# Mutating a minibinder against peptidoglycan-binding protein

The target was peptidoglycan-binding protein.

Target sequence: MATLLPFEESAAHTLGIEGGYSDHPSDRGGATQWGITEAVARADGYTGAMADLPKARALSIYRRLYWDRIGLDWIAAVDRDTAAELFDTAVNMGVGVAVTFLQRVLNALNRQGRDYPDLKVDGSAGPATAAALRALIARRGIVGRNAVLIYLNALQGARYIELAELRAANEDFVLGWAQRVAFTFPPTIRKAA

Starting binder: SREEKFEALKEKFLEFLKEKGLSIDMDPKQTLDAVVDFYIEHVIDDEDKAKLYQELVEWFASQ

Here is the predicted structure of the unmutated complex.
Amino acid sequence: MATLLPFEESAAHTLGIEGGYSDHPSDRGGATQWGITEAVARADGYTGAMADLPKARALSIYRRLYWDRIGLDWIAAVDRDTAAELFDTAVNMGVGVAVTFLQRVLNALNRQGRDYPDLKVDGSAGPATAAALRALIARRGIVGRNAVLIYLNALQGARYIELAELRAANEDFVLGWAQRVAFTFPPTIRKAA
Amino acid sequence: SREEKFEALKEKFLEFLKEKGLSIDMDPKQTLDAVVDFYIEHVIDDEDKAKLYQELVEWFASQ
Repeated sequence: MATLLPFEESAAHTLGIEGGYSDHPSDRGGATQWGITEAVARADGYTGAMADLPKARALSIYRRLYWDRIGLDWIAAVDRDTAAELFDTAVNMGVGVAVTFLQRVLNALNRQGRDYPDLKVDGSAGPATAAALRALIARRGIVGRNAVLIYLNALQGARYIELAELRAANEDFVLGWAQRVAFTFPPTIRKAA
Repeated sequence: SREEKFEALKEKFLEFLKEKGLSIDMDPKQTLDAVVDFYIEHVIDDEDKAKLYQELVEWFASQ
């Protein structure tokens, strides 16, 4: 089996949509299995029965609405795990905050501009954000890269608590959110196996 | 002026790419190391250039 592309790996991890665009060309799991609403599918131009929505179409929709919208190809070119973490955040709490978390973390870690200048915190990944992440990894190595993941998890966790504080209905989901944060990409700084 | 400083920075960056055997036509995702090296070698110690660097990188990627 060929190595999955970065988006396909993230889709498996975050969405449970296993394999790539063409692993199972006859897979007709339908929109419910893929987590796609009829409104979203019809807005994308899908005209078939919702029960027949192909896996490849669902992946295309998720890639366009989340991954491409916030520029995660730029991040994945530098570090696939960071891109996957941001994709998970974007799907679960919104596209508007995911990349701002990375940009804030990178700004905090640039050693007062010695490694790269402060980024504009605009929520869209591009070449400047990718260059900053590359510089951090080049200057700080695996320890710096793992610190990025640790702080992204921390911001995600803090955001889930904020959501629970704002709406009582969200409190029913807080324990599940905590487990998602803990299992997305455990930091290697913890303990090597 | 800011515009003059930015145009000068662009020219310096293009010269830097040529020294490394790279060109503006290449996929910018494949040239991120050069973007990082340019910051370290030519930008970091100049506050005016540092303010322009992110705009330079965005300009480069749009080419």

Every structure and binding effect described here was computed, and none was measured.

## Helices 2 and 3 against the target

The first candidate combined I40S and V57I. Binder I40 had only grazed target D115 and R139, while V57 rested on target P127 and A128. As I read the prediction, the pair was a loss for binding, so the starting design remained the template. The variant could not be placed reliably on the target, and neither mutation could be blamed individually.

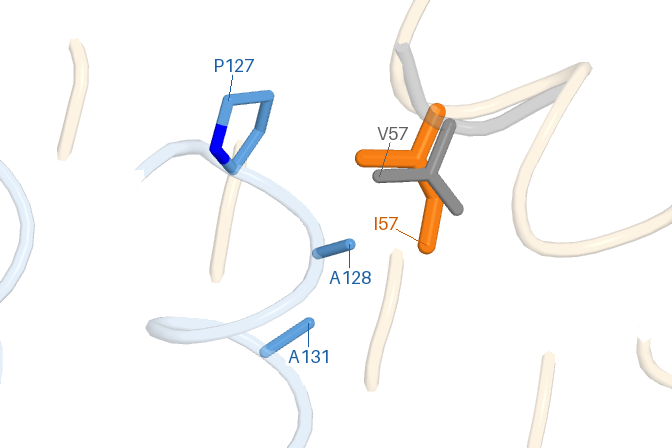
V57I beside target P127, A128 and A131, with the old side chain gray, the new one orange and target residues blue. In every panel, a dashed line is a polar contact in that particular model; a bond that most other predictions lack is treated as absent in the text.

E58Q neutralized a helix 3 glutamate that lay near the like charge of target D122. The variant's predicted grip was looser than before, and no dependable complex emerged. Removing a repulsion would ordinarily help, so the contacts did not explain this result.

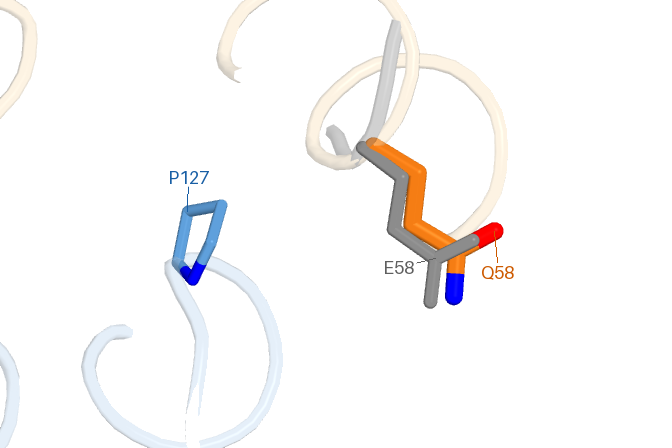
E58Q beside target P127.

V35I and V36L enlarged neighboring valines on helix 2. Binder V35 had just reached target A131, whereas V36 sat against target A131, R134 and A135. In the model, the pair appeared to impair binding and left the binder's position uncertain. Leucine may have been too long for a snug spot over two alanines, though it was not tested alone.

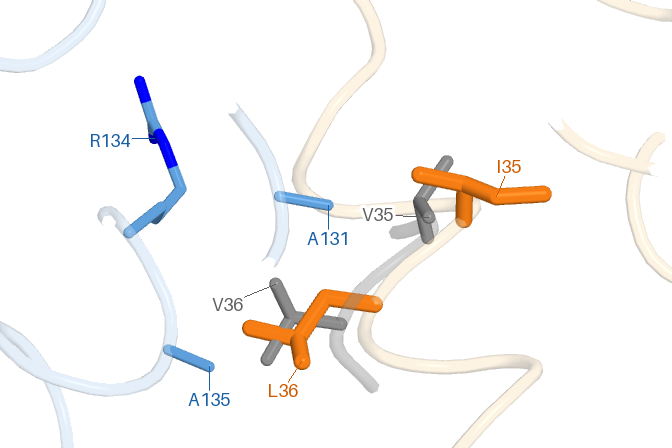
V36L and V35I with target A131, R134 and A135.

I40E put an acid where the binder's isoleucine had brushed target D115 and R139. The prediction was that recognition would deteriorate should this mutation be made. No trustworthy arrangement was found. Any attraction to target R139 may have been outweighed by repulsion from D115 or by the loss of nonpolar surface.

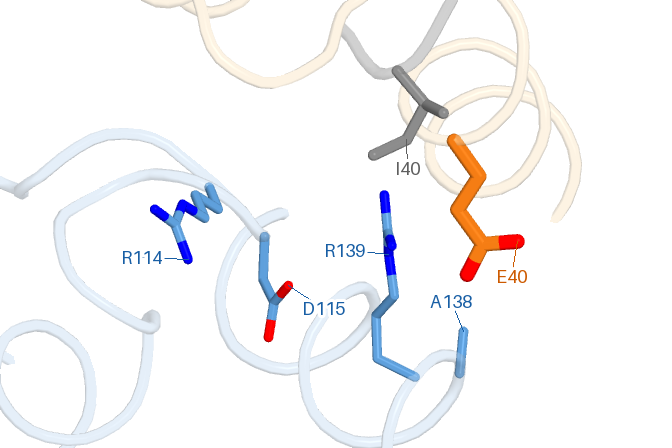
I40E among target R114, D115, A138 and R139.

## Along the target loop around P117

Y39F came together with E58I. Binder Y39, on helix 2, had hydrogen-bonded to the backbone of target G113 and lain against D115, Y116 and P117, while binder E58 was near target D122. I read the computed result as a loss for binding, with no well-defined complex. Phenylalanine lacks the hydroxyl for that hydrogen bond, but replacing E58 had already been unfavorable, so either change could have contributed.

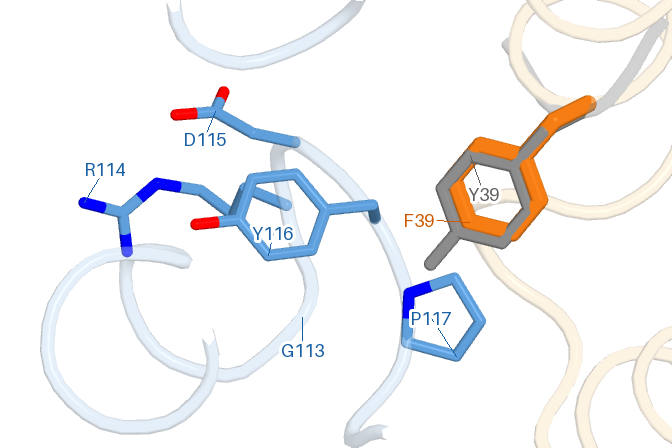
Y39F, laid onto the earlier design's pose, with target G113, D115, Y116 and P117.

Y39T replaced the same tyrosine, with its bond to target G113 and its contacts from D115 to P117, by a short, branched residue. The modelled hold on the target was weaker than the template's, and the placement was unreliable. Threonine kept a hydroxyl but probably lacked the reach and flat surface to cover this loop.

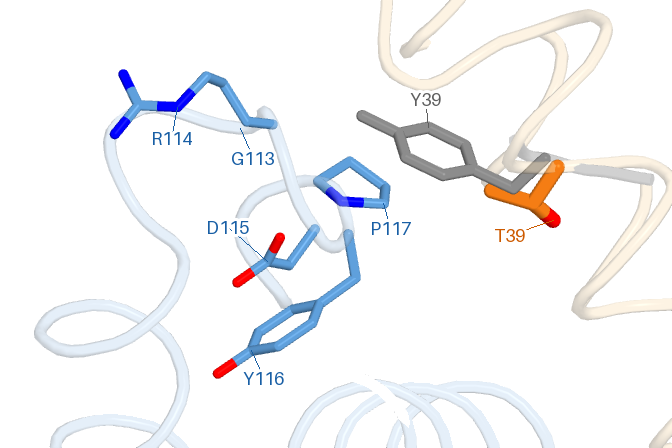
Y39T, laid onto the earlier design's pose, with target G113 through P117.

Q54Y changed a helix 3 glutamine that had hydrogen-bonded to the backbone of target K120 and touched A128. In the prediction, it appeared to improve binding greatly, and this candidate became the template. Y54 bonded instead to the backbone of target P117 and lay against P117, L119 and A128. Nearby, binder V57 traded target A128 for A131, and binder E58 gained a hydrogen bond to the backbone of target A128. Tyrosine likely suited the site because its ring covered nonpolar side chains while holding a hydroxyl against the loop's backbone.

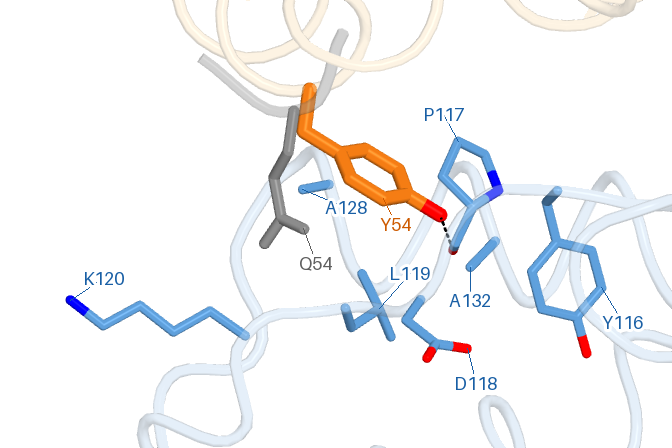
Q54Y with target P117, L119, K120 and A128.

Y39F was then made alone on this template, where binder Y39 rested on target Y116 and P117. Recognition was expected to worsen with the mutation. Phenylalanine kept both contacts, and the tyrosine had shown no hydrogen bond to the target in this template, so the hydroxyl seemed to matter for a reason the contacts did not reveal.

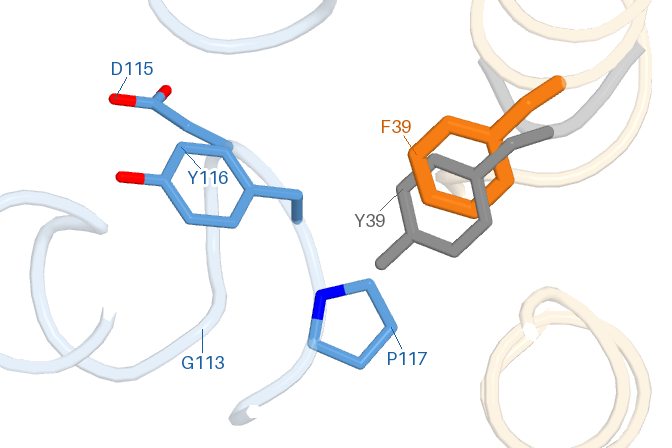
Y39F beside target G113, D115, Y116 and P117.

A50V and Y54A both altered helix 3. Binder A50 had scarcely reached target P117, while Y54 bonded to that proline's backbone and covered target P117, L119 and A128. To my eye, the prediction was a loss for binding. V50 remained marginal and A54 only skimmed target A128. Binder Y39 picked up target D115, and binder V57 moved from target A131 back to A128. Losing the tyrosine's interactions was the likelier cause, although the pairing left that unproven.

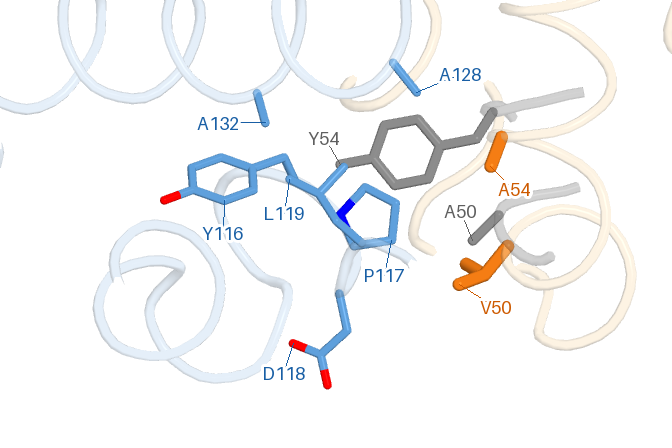
Y54A and A50V with target P117, L119 and A128.

## The helical face near target W74 and the adjoining loop

The next candidate carried L32Y and V57L. Binder L32, on helix 2, had nestled against target W74, A130 and A131, and binder V57 against target P127 and A131. Its computed grip was far looser than before, with no credible docking arrangement. Alanines let a partner approach closely, so I suspect that extra bulk at one or both positions held the helices apart.

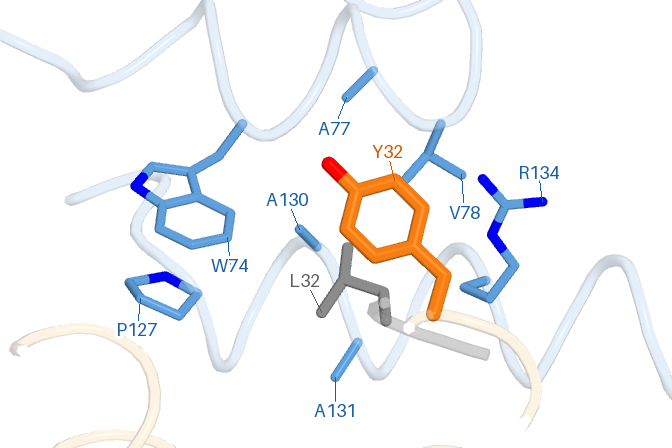
L32Y, laid onto the earlier design's pose, with target W74, A130 and A131.

K29I was paired with Y54G. Binder K29, on helix 2, had lain along target D73, W74 and A77, while Y54 engaged target P117, L119 and A128. The pair appeared to impair modelled binding severely, and the binder found no convincing position. Glycine removed the whole tyrosine side chain and may have destabilized helix 3, but its share could not be separated from that of K29I.

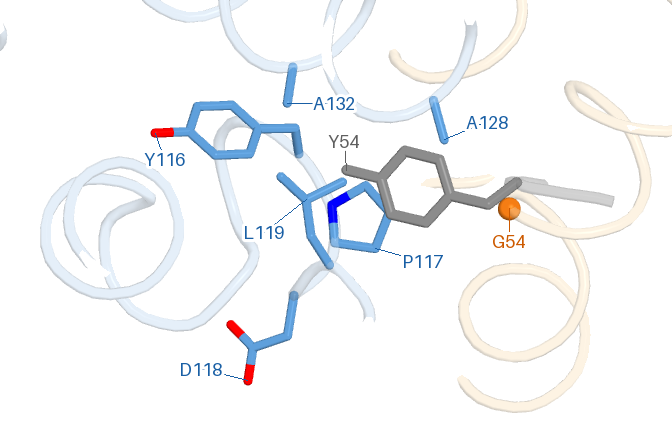
Y54G with target P117, L119 and A128.

L32F with V57L again changed the binder leucine over target W74, A130 and A131 and the valine over target P127 and A131. With both made, recognition was predicted to deteriorate sharply. There was no reliable complex to inspect. Crowding was again plausible, but both candidates with a ring at position 32 also carried V57L, so the ring itself might not have been responsible.

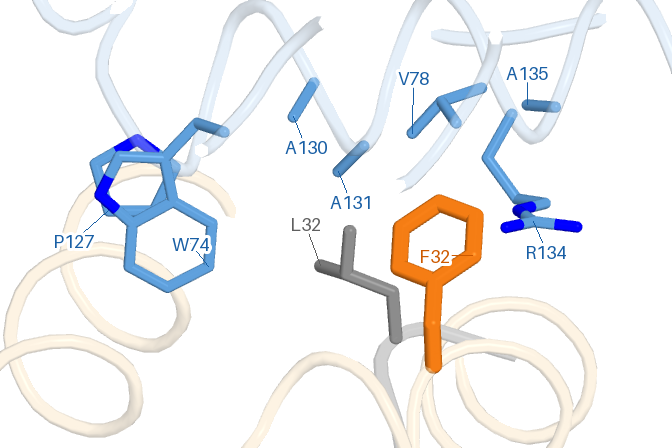
L32F, laid onto the earlier design's pose, with target W74, A130, A131 and R134.

## Helix 3 and the rim of the interface

A50R put a long, positive side chain where the binder's alanine had made only glancing contact with target P117. The way I saw it, this was a predicted gain for binding, and R50 joined Y54 in the template. The arginine also hardly reached P117, so direct contacts did not account for the gain. Longer-range attraction to target D115 or D118 was one possibility.

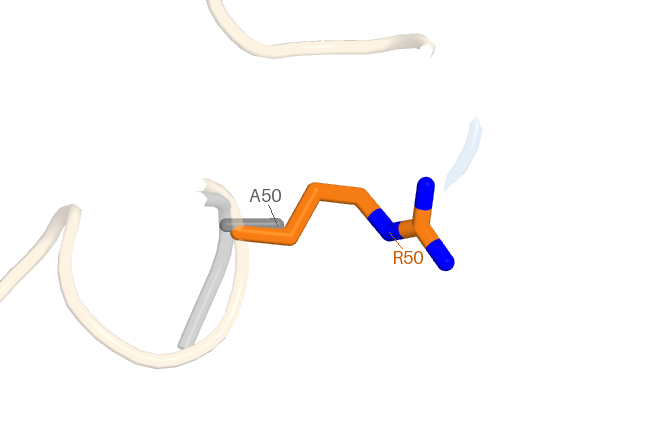
A50R, with no target residue close enough to be drawn.

K29V and E58Y replaced two charged binder residues. K29 had contacted target D73, W74 and A77, while E58 touched target P127 and hydrogen-bonded to the backbone of A128. The variant's predicted hold was much weaker than the template's. V29 retained only target A77, and Y58 lay on target P127 and A128 without the hydrogen bond. Shorter reach at one site and the missing bond at the other may both have counted.

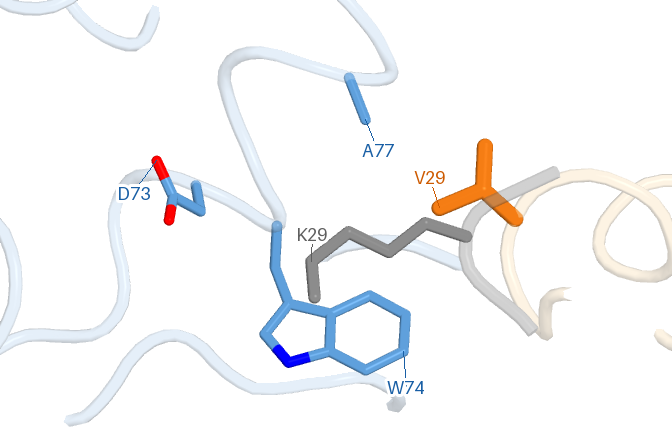
K29V beside target D73, W74 and A77.

Y54M substituted a flexible, nonpolar chain for the tyrosine that bonded to the backbone of target P117 and covered P117, L119 and A128. In the calculation, it appeared to weaken binding greatly. Methionine still touched all three residues but made no hydrogen bond. I inferred that nonpolar contact alone was insufficient, and that the hydroxyl, the rigid ring or both were important.

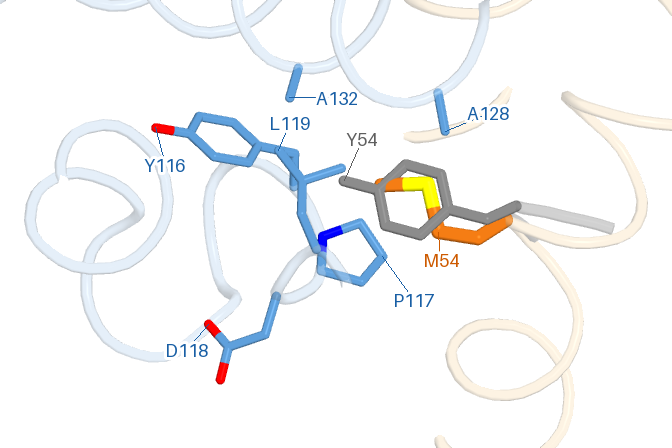
Y54M with target P117, L119 and A128.

K29R and Y54R introduced arginines where the binder's lysine had met target D73, W74 and A77 and its tyrosine had met target P117, L119 and A128. Should both be made, the model indicated, recognition would fall off steeply. The binder could not be positioned with confidence. A flexible, charged side chain probably suited the nonpolar patch under position 54 poorly, though K29R may also have contributed.

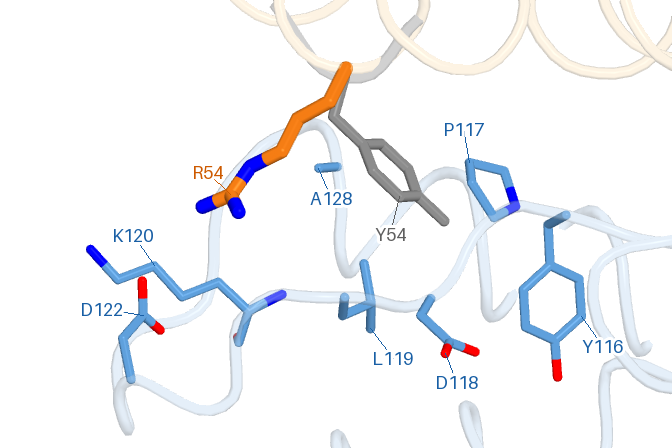
Y54R among target P117, L119, K120, D122 and A128.

## The two ends of helix 2

K29A alone trimmed the binder lysine that ran along target D73, W74 and A77. I took the computed outcome as a loss for binding. A29 only brushed target A77. Elsewhere, binder L32 gained contact with target W74 and binder E58 with target A128, while binder I44 lost target R114. In this template, lysine probably offered both the length to reach the tryptophan and a favorable charge near the aspartate.

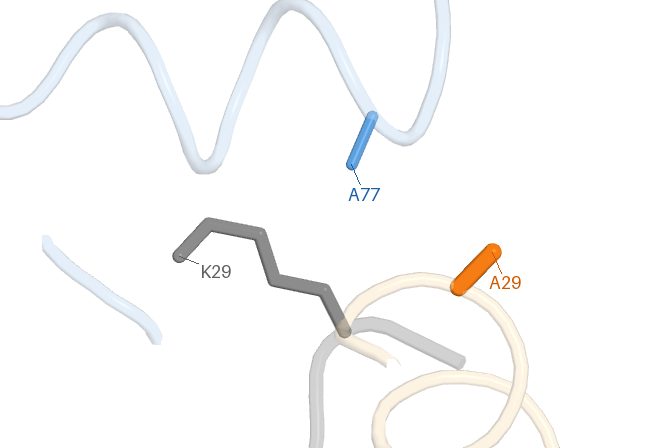
K29A beside target A77, with the old binder laid onto the new pose.

P28M and I40F changed opposite ends of helix 2. Binder P28 had rested on target W74, and I40 had lightly touched target D115 and R139. The predicted grip was tighter than before, and both mutations were kept. M28 reached target D73 as well as W74, and F40 settled against target A135 and R139. Binder T31 and L32 gained contact with target W74, and binder Y39 hydrogen-bonded to the backbone of target R114, while binder K29 lost target D73, W74 and A77. The larger side chains may have filled spare room at each end, but neither could be credited alone.

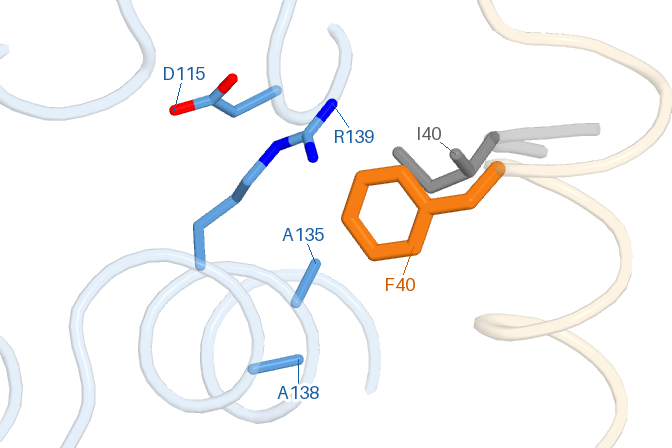
I40F with target D115, A135, A138 and R139.

## The whole interface

The best design carried P28M, I40F, A50R and Q54Y, and was predicted to bind far better than the start, with a confidently modelled interface.

Final binder: SREEKFEALKEKFLEFLKEKGLSIDMDMKQTLDAVVDFYFEHVIDDEDKRKLYYELVEWFASQ

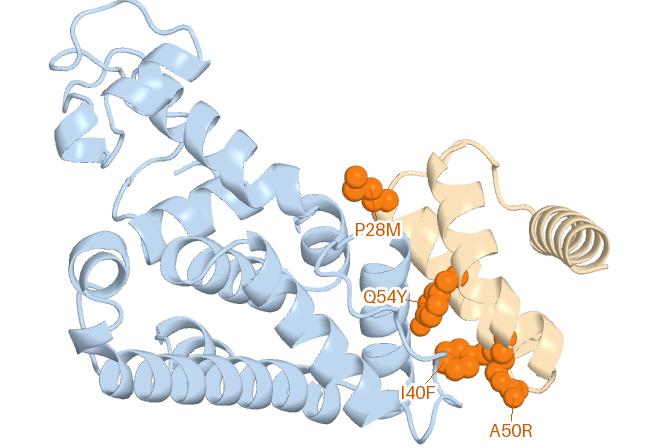
The final complex, with the target pale blue, the binder pale orange and the side chains that differ from the start as orange spheres.

The predictions favored two binder tyrosines against the target loop around P117. Y54 had the strongest support, combining a backbone hydrogen bond with a ring over target P117, L119 and A128, and neither glutamine nor methionine matched it. At binder position 39, tyrosine was preferred to both phenylalanine and threonine.

Over the target's alanine-rich helix, the favored designs kept modest aliphatic residues at binder L32, V36 and V57, flanked by E58 bonding to the backbone of target A128 and D33 forming a salt bridge with target R134. Larger residues did well toward the edges: M28 and F40 as a pair, facing target W74 and R139 respectively, and R50 for reasons that remained unclear. Lysine was preferred to alanine at binder position 29, although its contacts were gone in the final complex.

The predictions argued against replacing either tyrosine or E58, against an acid at binder position 40 and, on the evidence of paired mutations only, against added bulk at binder positions 32, 36 and 57.